Student: The target is a DUF5348 domain-containing protein from Bacillota: MYEGNPADLRMVKLISADAVLDEAIHKCQVFKYDMEEDFIYLELKENDLTTISLDAKYRCYIATRNELLCCTGVVKERFHSEDGNMLVFRIENGFYTISDGDGIEKNM

The starting antibody Fv, numbered sequentially along each chain, is: VH: QVQLQESGPGLVKPSQTLSLTCSFSGFSTDNELYAIGWIRQPSGKGLEWLAHIYFGGDTSYNPSLKSRLTISKDTSKNQVSLKITSVTAADTAVYFCAHAWDIILGFNYWGQGTLVTVSS VL: DIQMTQSTSSLSASVGDRVTITCRASQSIGSNLNWYQQKPGKAVKLLIYYAQFLRSGVPSRFSGSGSGTDYTLTISSLQQEDFATYFCQQSLSTPFTFGQGTKLEIK

Predicted complex (target, then binder):
């Protein structure tokens, strides 16, 4: 589910430090989605994994054919593998989309 | 349903401080990443973003107005306020407040706007 | 600052026409581009977010496309209610900036 879709990752706040937010868009691709654990494995399309902070909250924007799926979370791990530069992203509050009324805020 | 309403003085003299209030309803203030922004439009001209405040408290300002702007929130009253100091005729505009679930994906709901005229 | 340019300030068209409004950014904005509709006496309305995604409740005759620096809003079959001014807006970085607007007038 969502595997292979392009995803953009953007920092929205630092969890543990007073620092200037990184405004860069980090291009990723969804490698695997673990629905039971609410983890997304993202392949980072950049060569340098250290551009991604483990001490920050990010928004992840997954482009599908019909809608942009959005979530907020933290990167728990980053590592190099034979499948590429990998991020383990934990979703904190489920997915949301833009819509009238309640569409952006999901039921928790 | 989401609603936003701007209120302001209508007429302000040059060099005075312009104070605007956005009263809103229809969404929770508990999400730290939801935001209210202020955008203005001079007569017959385009839109200019002024500032926004996240409900978590973080603020952002248009540097073209430098330190003349102050945005603040009072979530107990469902209000966001904007002050613009040292106004001139260039600050004459319709002022809008607007809500964003996600500021990157745009301002979803806008008020009707309130005209502020700076007249000497 | 990222400047947004809508090269056409006013455009006349007839009901049923296909209309295209363009927007150019001074640098690549990575699809961080939103489209708004403004009508006199009405609240500004978000139409398209993230370059291509249609807000719920917006008619399907509206579509957005583009990447990098060049973006378009298309109305596939113009209706009487589509008379309005259309703005693009970049959301890549603050200050968020708008195009100058394109006023669509129906003949």
């Amino acid at each position: 589910m969502y595997e292979g879709n392009p995803a953009d990752l953007r920092m929205v706040k630092l969890i543990s430090a007073d620092a200037v937010l990184d405004e860069a868009i980090h291009k990723c691709q969804v490698f695997k989605y673990d629905m039971e654990e609410d983890f997304i494995y993202l392949e980072l399309k950049e060569n340098d994994l250290t551009t991604i902070s483990l001490d920050a909250k990010y928004r992840c924007y997954i482009a599908t054919r019909n809608e942009l799926l959005c979530c907020t979370g933290v990167v728990k791990e980053r590592f190099h593998s034979e499948d590429g530069n990998m991020l383990v992203f934990r979703i904190e509050n489920g997915f949301y989309t833009i819509s009238d009324g309640d569409g952006i805020e999901k039921n928790m | 349903q989401v609603q936003l309403q701007e209120s302001g003085p209508g007429l302000v003299k040059p060099s005075q401080t312009l104070s605007l209030t956005c009263s809103f309803s229809g969404f929770s203030t508990d999400n730290e990443l939801y935001a209210i922004g202020w955008i203005r439009q001079p007569s017959g001209k385009g839109l200019e973003w002024l500032a926004h405040i996240y409900f978590g408290g973080d603020t952002s300002y248009n540097p073209s107005l430098k330190s003349r702007l102050t945005i603040s929130k009072d979530t107990s009253k469902n209000q966001v306020s904007l002050k613009i100091t040292s106004v001139t005729a260039a600050d004459t505009a319709v002022y809008f407040c607007a809500h964003a679930w996600d500021i990157i994906l745009g301002f979803n709901y806008w008020g009707q706007g309130t005209l502020v005229t700076v007249s000497s | 600052d990222i400047q947004m340019t809508q090269s056409t300030s006013s455009l006349s068209a007839s009901v049923g026409d296909r209309v295209t409004i363009t927007c150019r950014a001074s640098q690549s904005i990575g699809s961080n581009l939103n489209w708004y509709q403004q009508k006199p006496g009405k609240a500004v309305k978000l139409l398209i977010y993230y370059a291509q995604f249609l807000r719920s409740g917006v008619p399907s005759r509206f579509s957005g496309s583009g990447s990098g620096t060049d973006y378009t809003l298309t109305i596939s079959s113009l209706q009487q209610e589509d008379f309005a001014t259309y703005f693009c807006q970049q959301s890549l970085s603050t200050p968020f900036t708008f195009g100058q607007g394109t006023k669509l007038e129906i003949k």

Tutor: All structures and outcomes here are predictions, with nothing measured.

Student: The first trial changes light-chain phenylalanine 53 to histidine and serine 56 to lysine. Phe53 lies against target Ala63, Asn66, Glu67 and Leu68, while Ser56 grazes target Ser99 and Asp100. Does binding suffer?

Tutor: Yes, predicted binding suffers badly. His53 keeps only target Glu67 and Leu68, and Lys56 rests on Ser99. Losing the larger hydrophobic ring may matter, but neither change is isolated.

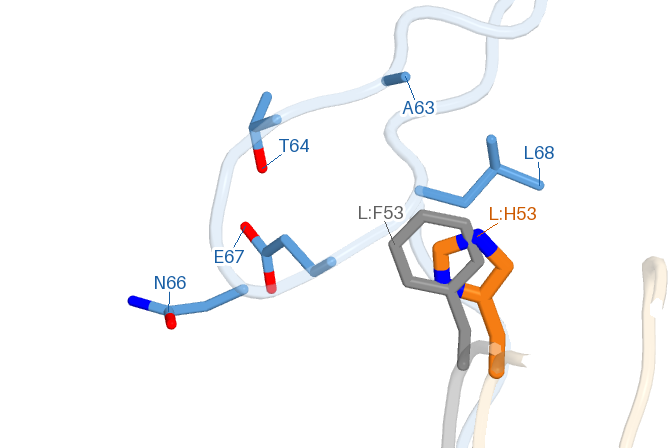
Light-chain phenylalanine 53 (gray) to histidine (orange), with target Ala63, Asn66, Glu67 and Leu68 (blue). Throughout, dashed lines are the polar contacts of just the one model drawn; some don't hold up in repeat predictions, and the text doesn't count them.

Student: Heavy-chain glycine 56 has no steady target contact. Does binding rise with isoleucine?

Tutor: Yes, it is predicted to rise, and Ile56 is carried forward. It only brushes target Ile15, while heavy-chain Ile104 gains packing against target Arg59 and Tyr61. Other contacts are lost, so the cause is unclear.

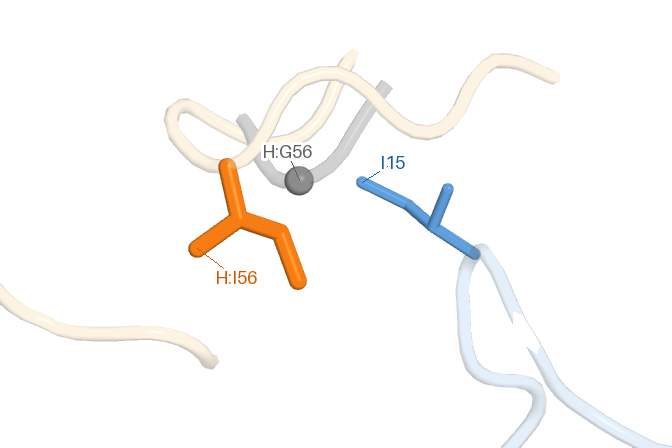
Heavy-chain glycine 56 to isoleucine, with target Ile15.

Student: Heavy-chain aspartate 102 forms a salt bridge with target Arg59 and hydrogen bonds with Tyr61 and Tyr96. How would you classify binding with tryptophan there?

Tutor: Greatly decreased, by prediction. No reliable pose emerges, plausibly because a bulky neutral ring cannot replace the carboxylate.

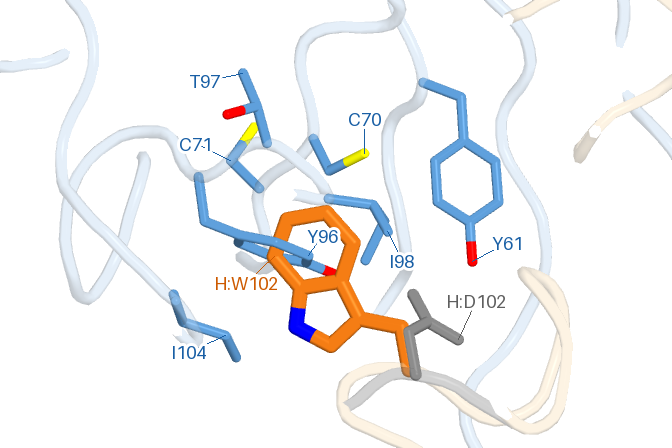
Heavy-chain aspartate 102 to tryptophan, overlaid on the earlier pose, with target Tyr61, Tyr96 and Ile98.

Student: Light-chain asparagine 32 hydrogen-bonds to target Arg10. Which way does affinity move with tyrosine?

Tutor: Predicted affinity stays about level, so asparagine remains. The pose shifts, and Tyr32 hydrogen-bonds to target Asp8 and meets Ile25, perhaps an even trade.

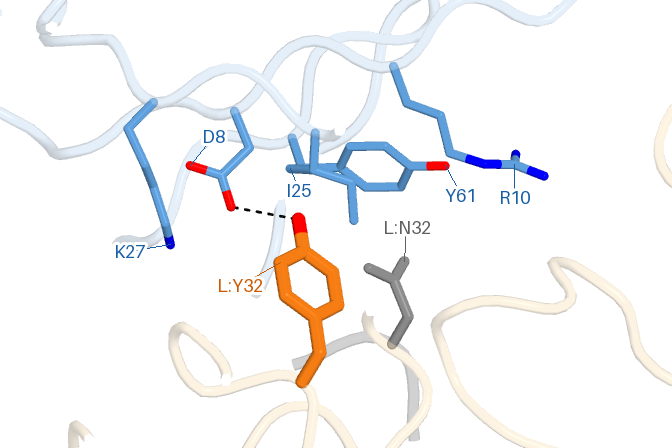
Light-chain asparagine 32 to tyrosine, with target Asp8, Arg10 and Ile25.

Student: What would you anticipate from changing heavy-chain aspartate 102, the partner of target Arg59, to tyrosine?

Tutor: A steep predicted decline, without a dependable pose. Tyrosine can hydrogen-bond, but probably cannot make up for the missing charge.

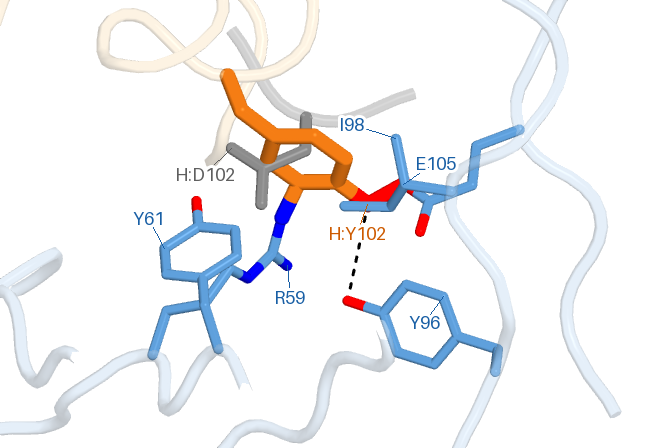
Heavy-chain aspartate 102 to tyrosine, with target Arg59, Tyr61 and Tyr96.

Student: Does changing that same heavy-chain aspartate 102 to glycine hurt?

Tutor: Yes, modelled binding suffers severely, and the pose is again uncertain. Small and large replacements both lose, which points to the carboxylate itself more than to crowding.

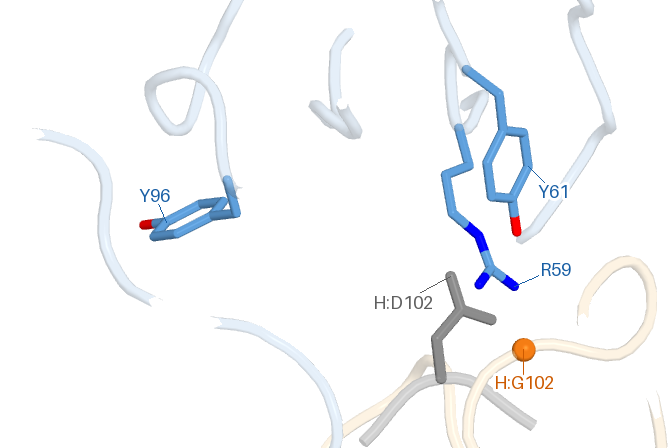
Heavy-chain aspartate 102 to glycine, with target Arg59, Tyr61 and Tyr96.

Student: Next come heavy-chain aspartate 58 to methionine and light-chain asparagine 32 to arginine. Asp58 skims target Lys13 and Ile15, and Asn32 bonds to target Arg10. Does binding rise?

Tutor: No, it is predicted to fall sharply, with no trustworthy pose. Arginine might be repelled by target Arg10, though either change could be responsible.

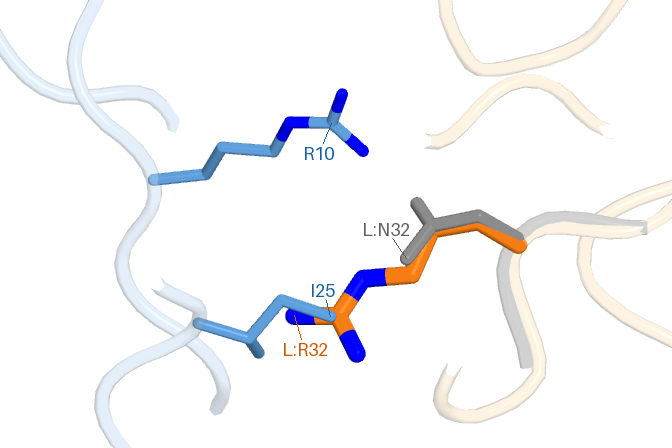
Light-chain asparagine 32 to arginine, overlaid on the earlier pose, with target Arg10 and Ile25.

Student: In the best design so far, heavy-chain leucine 33 rests against target Thr72 and Tyr96. How would you classify binding with glycine?

Tutor: Increased, in the prediction, so Gly33 joins Ile56. It only grazes target Arg59, but the pose shifts. Heavy-chain Glu32 gains a salt bridge to target Lys13, heavy-chain Tyr54 bonds to target Arg10, and heavy-chain Asp58 meets target Leu21. Removing the side chain may permit this new seating.

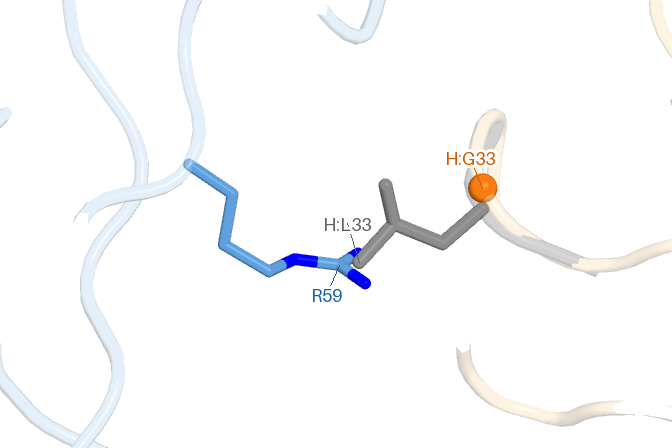
Heavy-chain leucine 33 to glycine, with the old binder overlaid on the new pose beside target Arg59.

Student: Now take heavy-chain tyrosine 54 to leucine with light-chain threonine 94 to glutamate. Tyr54 hydrogen-bonds to target Arg10 and Glu23 and leans on Leu21, while Thr94 brushes that same Glu23. Where does affinity move?

Tutor: Far downward, as modelled. The pose shifts, Leu54 has no steady contact, and Glu94 hardly reaches target Glu23. Lost tyrosine contacts and repulsion between the glutamates could both contribute.

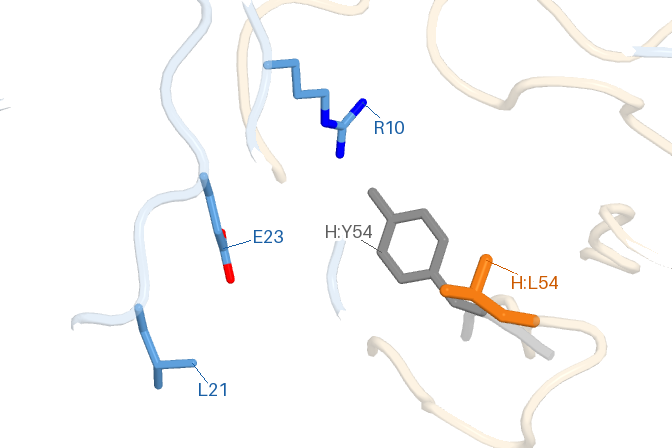
Heavy-chain tyrosine 54 to leucine, with target Arg10, Leu21 and Glu23.

Student: What would you expect from heavy-chain aspartate 58 to tyrosine with light-chain isoleucine 29 to tyrosine? Asp58 contacts target Leu21, and Ile29 skims target Lys27.

Tutor: Essentially no predicted change, so neither is kept. Tyr58 lies against target Lys13 and Leu21 and bonds to the Leu14 backbone. Tyr29 still skims target Lys27, but light-chain Gly30 loses its backbone bond there. Gains and losses may cancel.

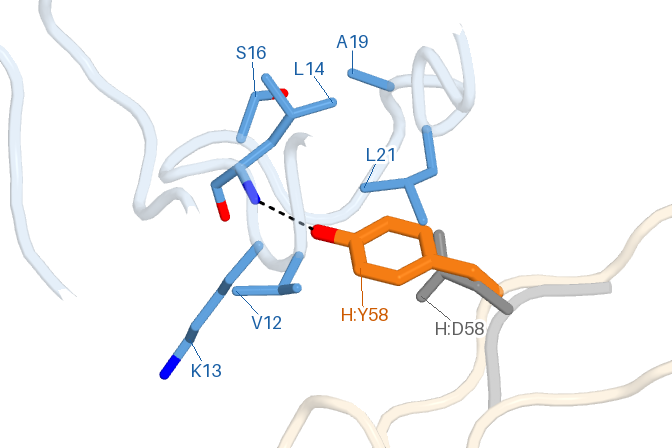
Heavy-chain aspartate 58 to tyrosine, with target Lys13, Leu14 and Leu21.

Student: Light-chain asparagine 32 now hydrogen-bonds to target Asp8 and Lys27. Does valine hurt?

Tutor: Yes, predicted binding suffers greatly. Val32 makes only glancing contact with target Asp8, Ile25 and Lys27. Since tyrosine, tolerated earlier, also bonds to target Asp8, hydrogen bonding probably matters here.

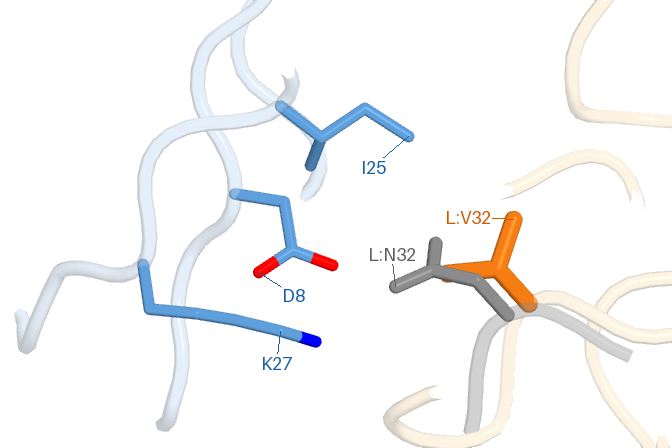
Light-chain asparagine 32 to valine, with target Asp8, Ile25 and Lys27.

Student: Consider heavy-chain tryptophan 101 to threonine with light-chain framework tyrosine 49 to leucine. Trp101 covers target Ile98, Gly101, Asp102 and Gly103, and Tyr49 meets target Leu68. Does binding rise?

Tutor: No, computed binding falls. Thr101 bonds to the backbone of target Asp102 and contacts target Ile104, while Leu49 only grazes target Leu68 and Ile98. Reduced aromatic packing at either site could explain it.

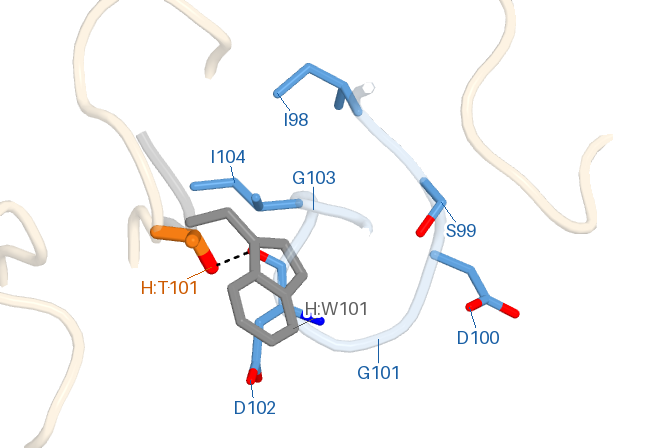
Heavy-chain tryptophan 101 to threonine, with target Ile98, Asp102 and Ile104.

Student: How would you classify binding after heavy-chain phenylalanine 27 to histidine and light-chain glutamine 52 to arginine? Phe27 has no steady target contact, and Gln52 brushes target Thr64 and Arg65.

Tutor: Increased, by prediction, and both are carried forward. Arg52 hydrogen-bonds to the backbone of those two loop residues, while His27 still lacks steady contact. Arginine's reach is the likelier explanation, but the pairing leaves that unproven.

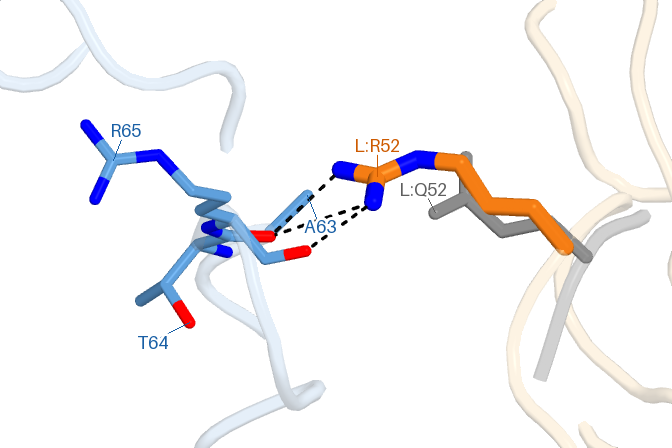
Light-chain glutamine 52 to arginine, with target Ala63, Thr64 and Arg65.

Student: Light-chain leucine 92 sits against target Ile25. Which way does phenylalanine move affinity?

Tutor: Hardly anywhere, as predicted, so leucine stays. Phe92 lies against target Lys27 instead, apparently exchanging one contact for another.

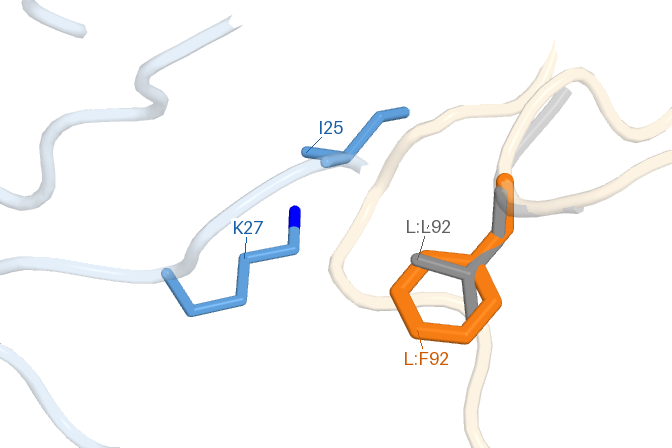
Light-chain leucine 92 to phenylalanine, with target Ile25 and Lys27.

Student: And what would you anticipate from light-chain leucine 92 to serine, beside target Ile25?

Tutor: Essentially no predicted change, and leucine stays again. Ser92 scarcely reaches target Ile25, suggesting that this packing contributes little.

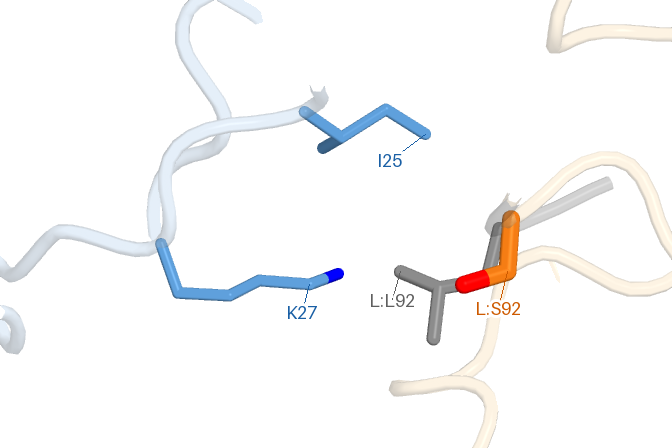
Light-chain leucine 92 to serine, with target Ile25 and Lys27.

Student: Does heavy-chain tyrosine 54 to serine with light-chain phenylalanine 53 to lysine hurt? Tyr54 contacts target Leu21 and bonds to Glu23, and Phe53 covers target Ala63 and Asn66 through Leu68.

Tutor: Yes, modelled binding suffers heavily, and no reliable pose remains. Removing both rings probably weakens two separate patches, though their shares are unknown.

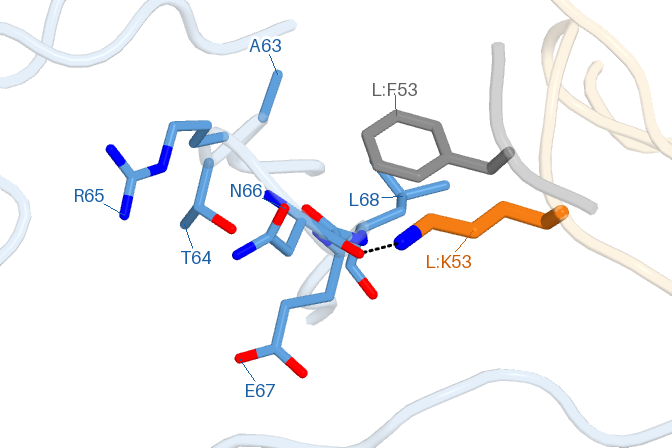
Light-chain phenylalanine 53 to lysine, with target Ala63, Asn66, Glu67 and Leu68.

Student: Heavy-chain tryptophan 101 now rests on target Arg59, Tyr96 and Ile98. Does binding rise with leucine?

Tutor: No, predicted binding stays about flat, and tryptophan remains. Leu101 keeps target Ile98, which heavy-chain Asp102 now also touches. A smaller hydrophobic side chain seems sufficient.

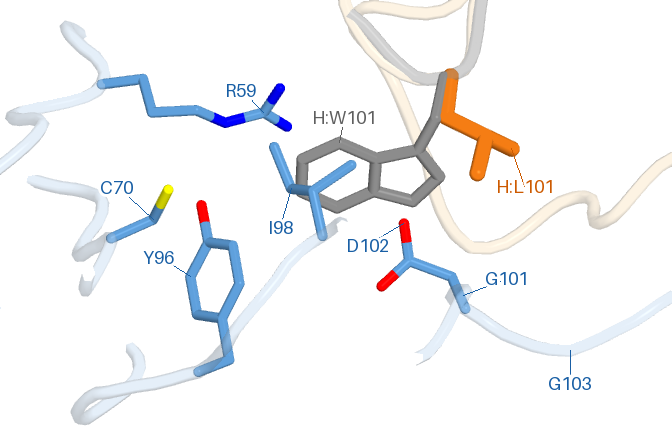
Heavy-chain tryptophan 101 to leucine, with target Arg59, Tyr96 and Ile98.

Student: Which design is best overall?

Tutor: The one with heavy-chain His27, Gly33 and Ile56 and light-chain Arg52. It has a confidently modelled interface and is predicted to bind far better than the start: VH: QVQLQESGPGLVKPSQTLSLTCSFSGHSTDNEGYAIGWIRQPSGKGLEWLAHIYFIGDTSYNPSLKSRLTISKDTSKNQVSLKITSVTAADTAVYFCAHAWDIILGFNYWGQGTLVTVSS VL: DIQMTQSTSSLSASVGDRVTITCRASQSIGSNLNWYQQKPGKAVKLLIYYARFLRSGVPSRFSGSGSGTDYTLTISSLQQEDFATYFCQQSLSTPFTFGQGTKLEIK

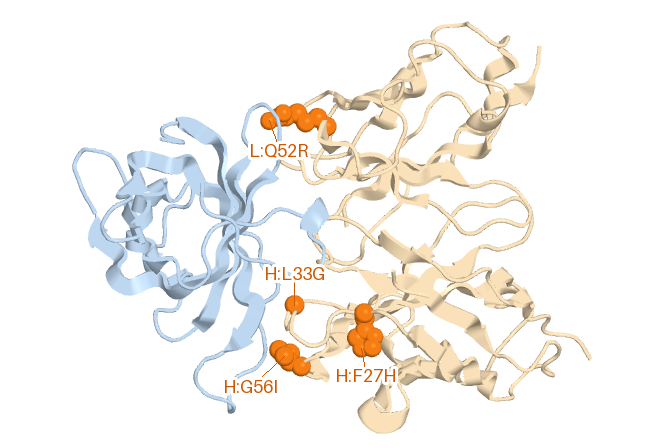
The final complex, with the target pale blue, the binder pale orange and side chains differing from the start as orange spheres.

Student: What does this target want from a binder?

Tutor: The predictions most clearly favor aspartate at heavy-chain 102, which in the final design pairs with target Arg10 and Arg59 and bonds to Tyr61. They also favor a neutral hydrogen-bonding side chain at light-chain 32, facing target Asp8 and Lys27.

Paired changes suggest, less firmly, keeping aromatic rings at heavy-chain 54, against target Leu21 and Glu23, and at light-chain 49 and 53, around target Leu68. Glycine at heavy-chain 33 and isoleucine at 56 are favored, as is light-chain Arg52 together with heavy-chain His27. Light-chain 92 is permissive, and heavy-chain 101 accepts leucine.

The predictions argue against removing the heavy-chain 102 carboxylate, putting valine at light-chain 32, or giving up heavy-chain Tyr54 and light-chain Phe53.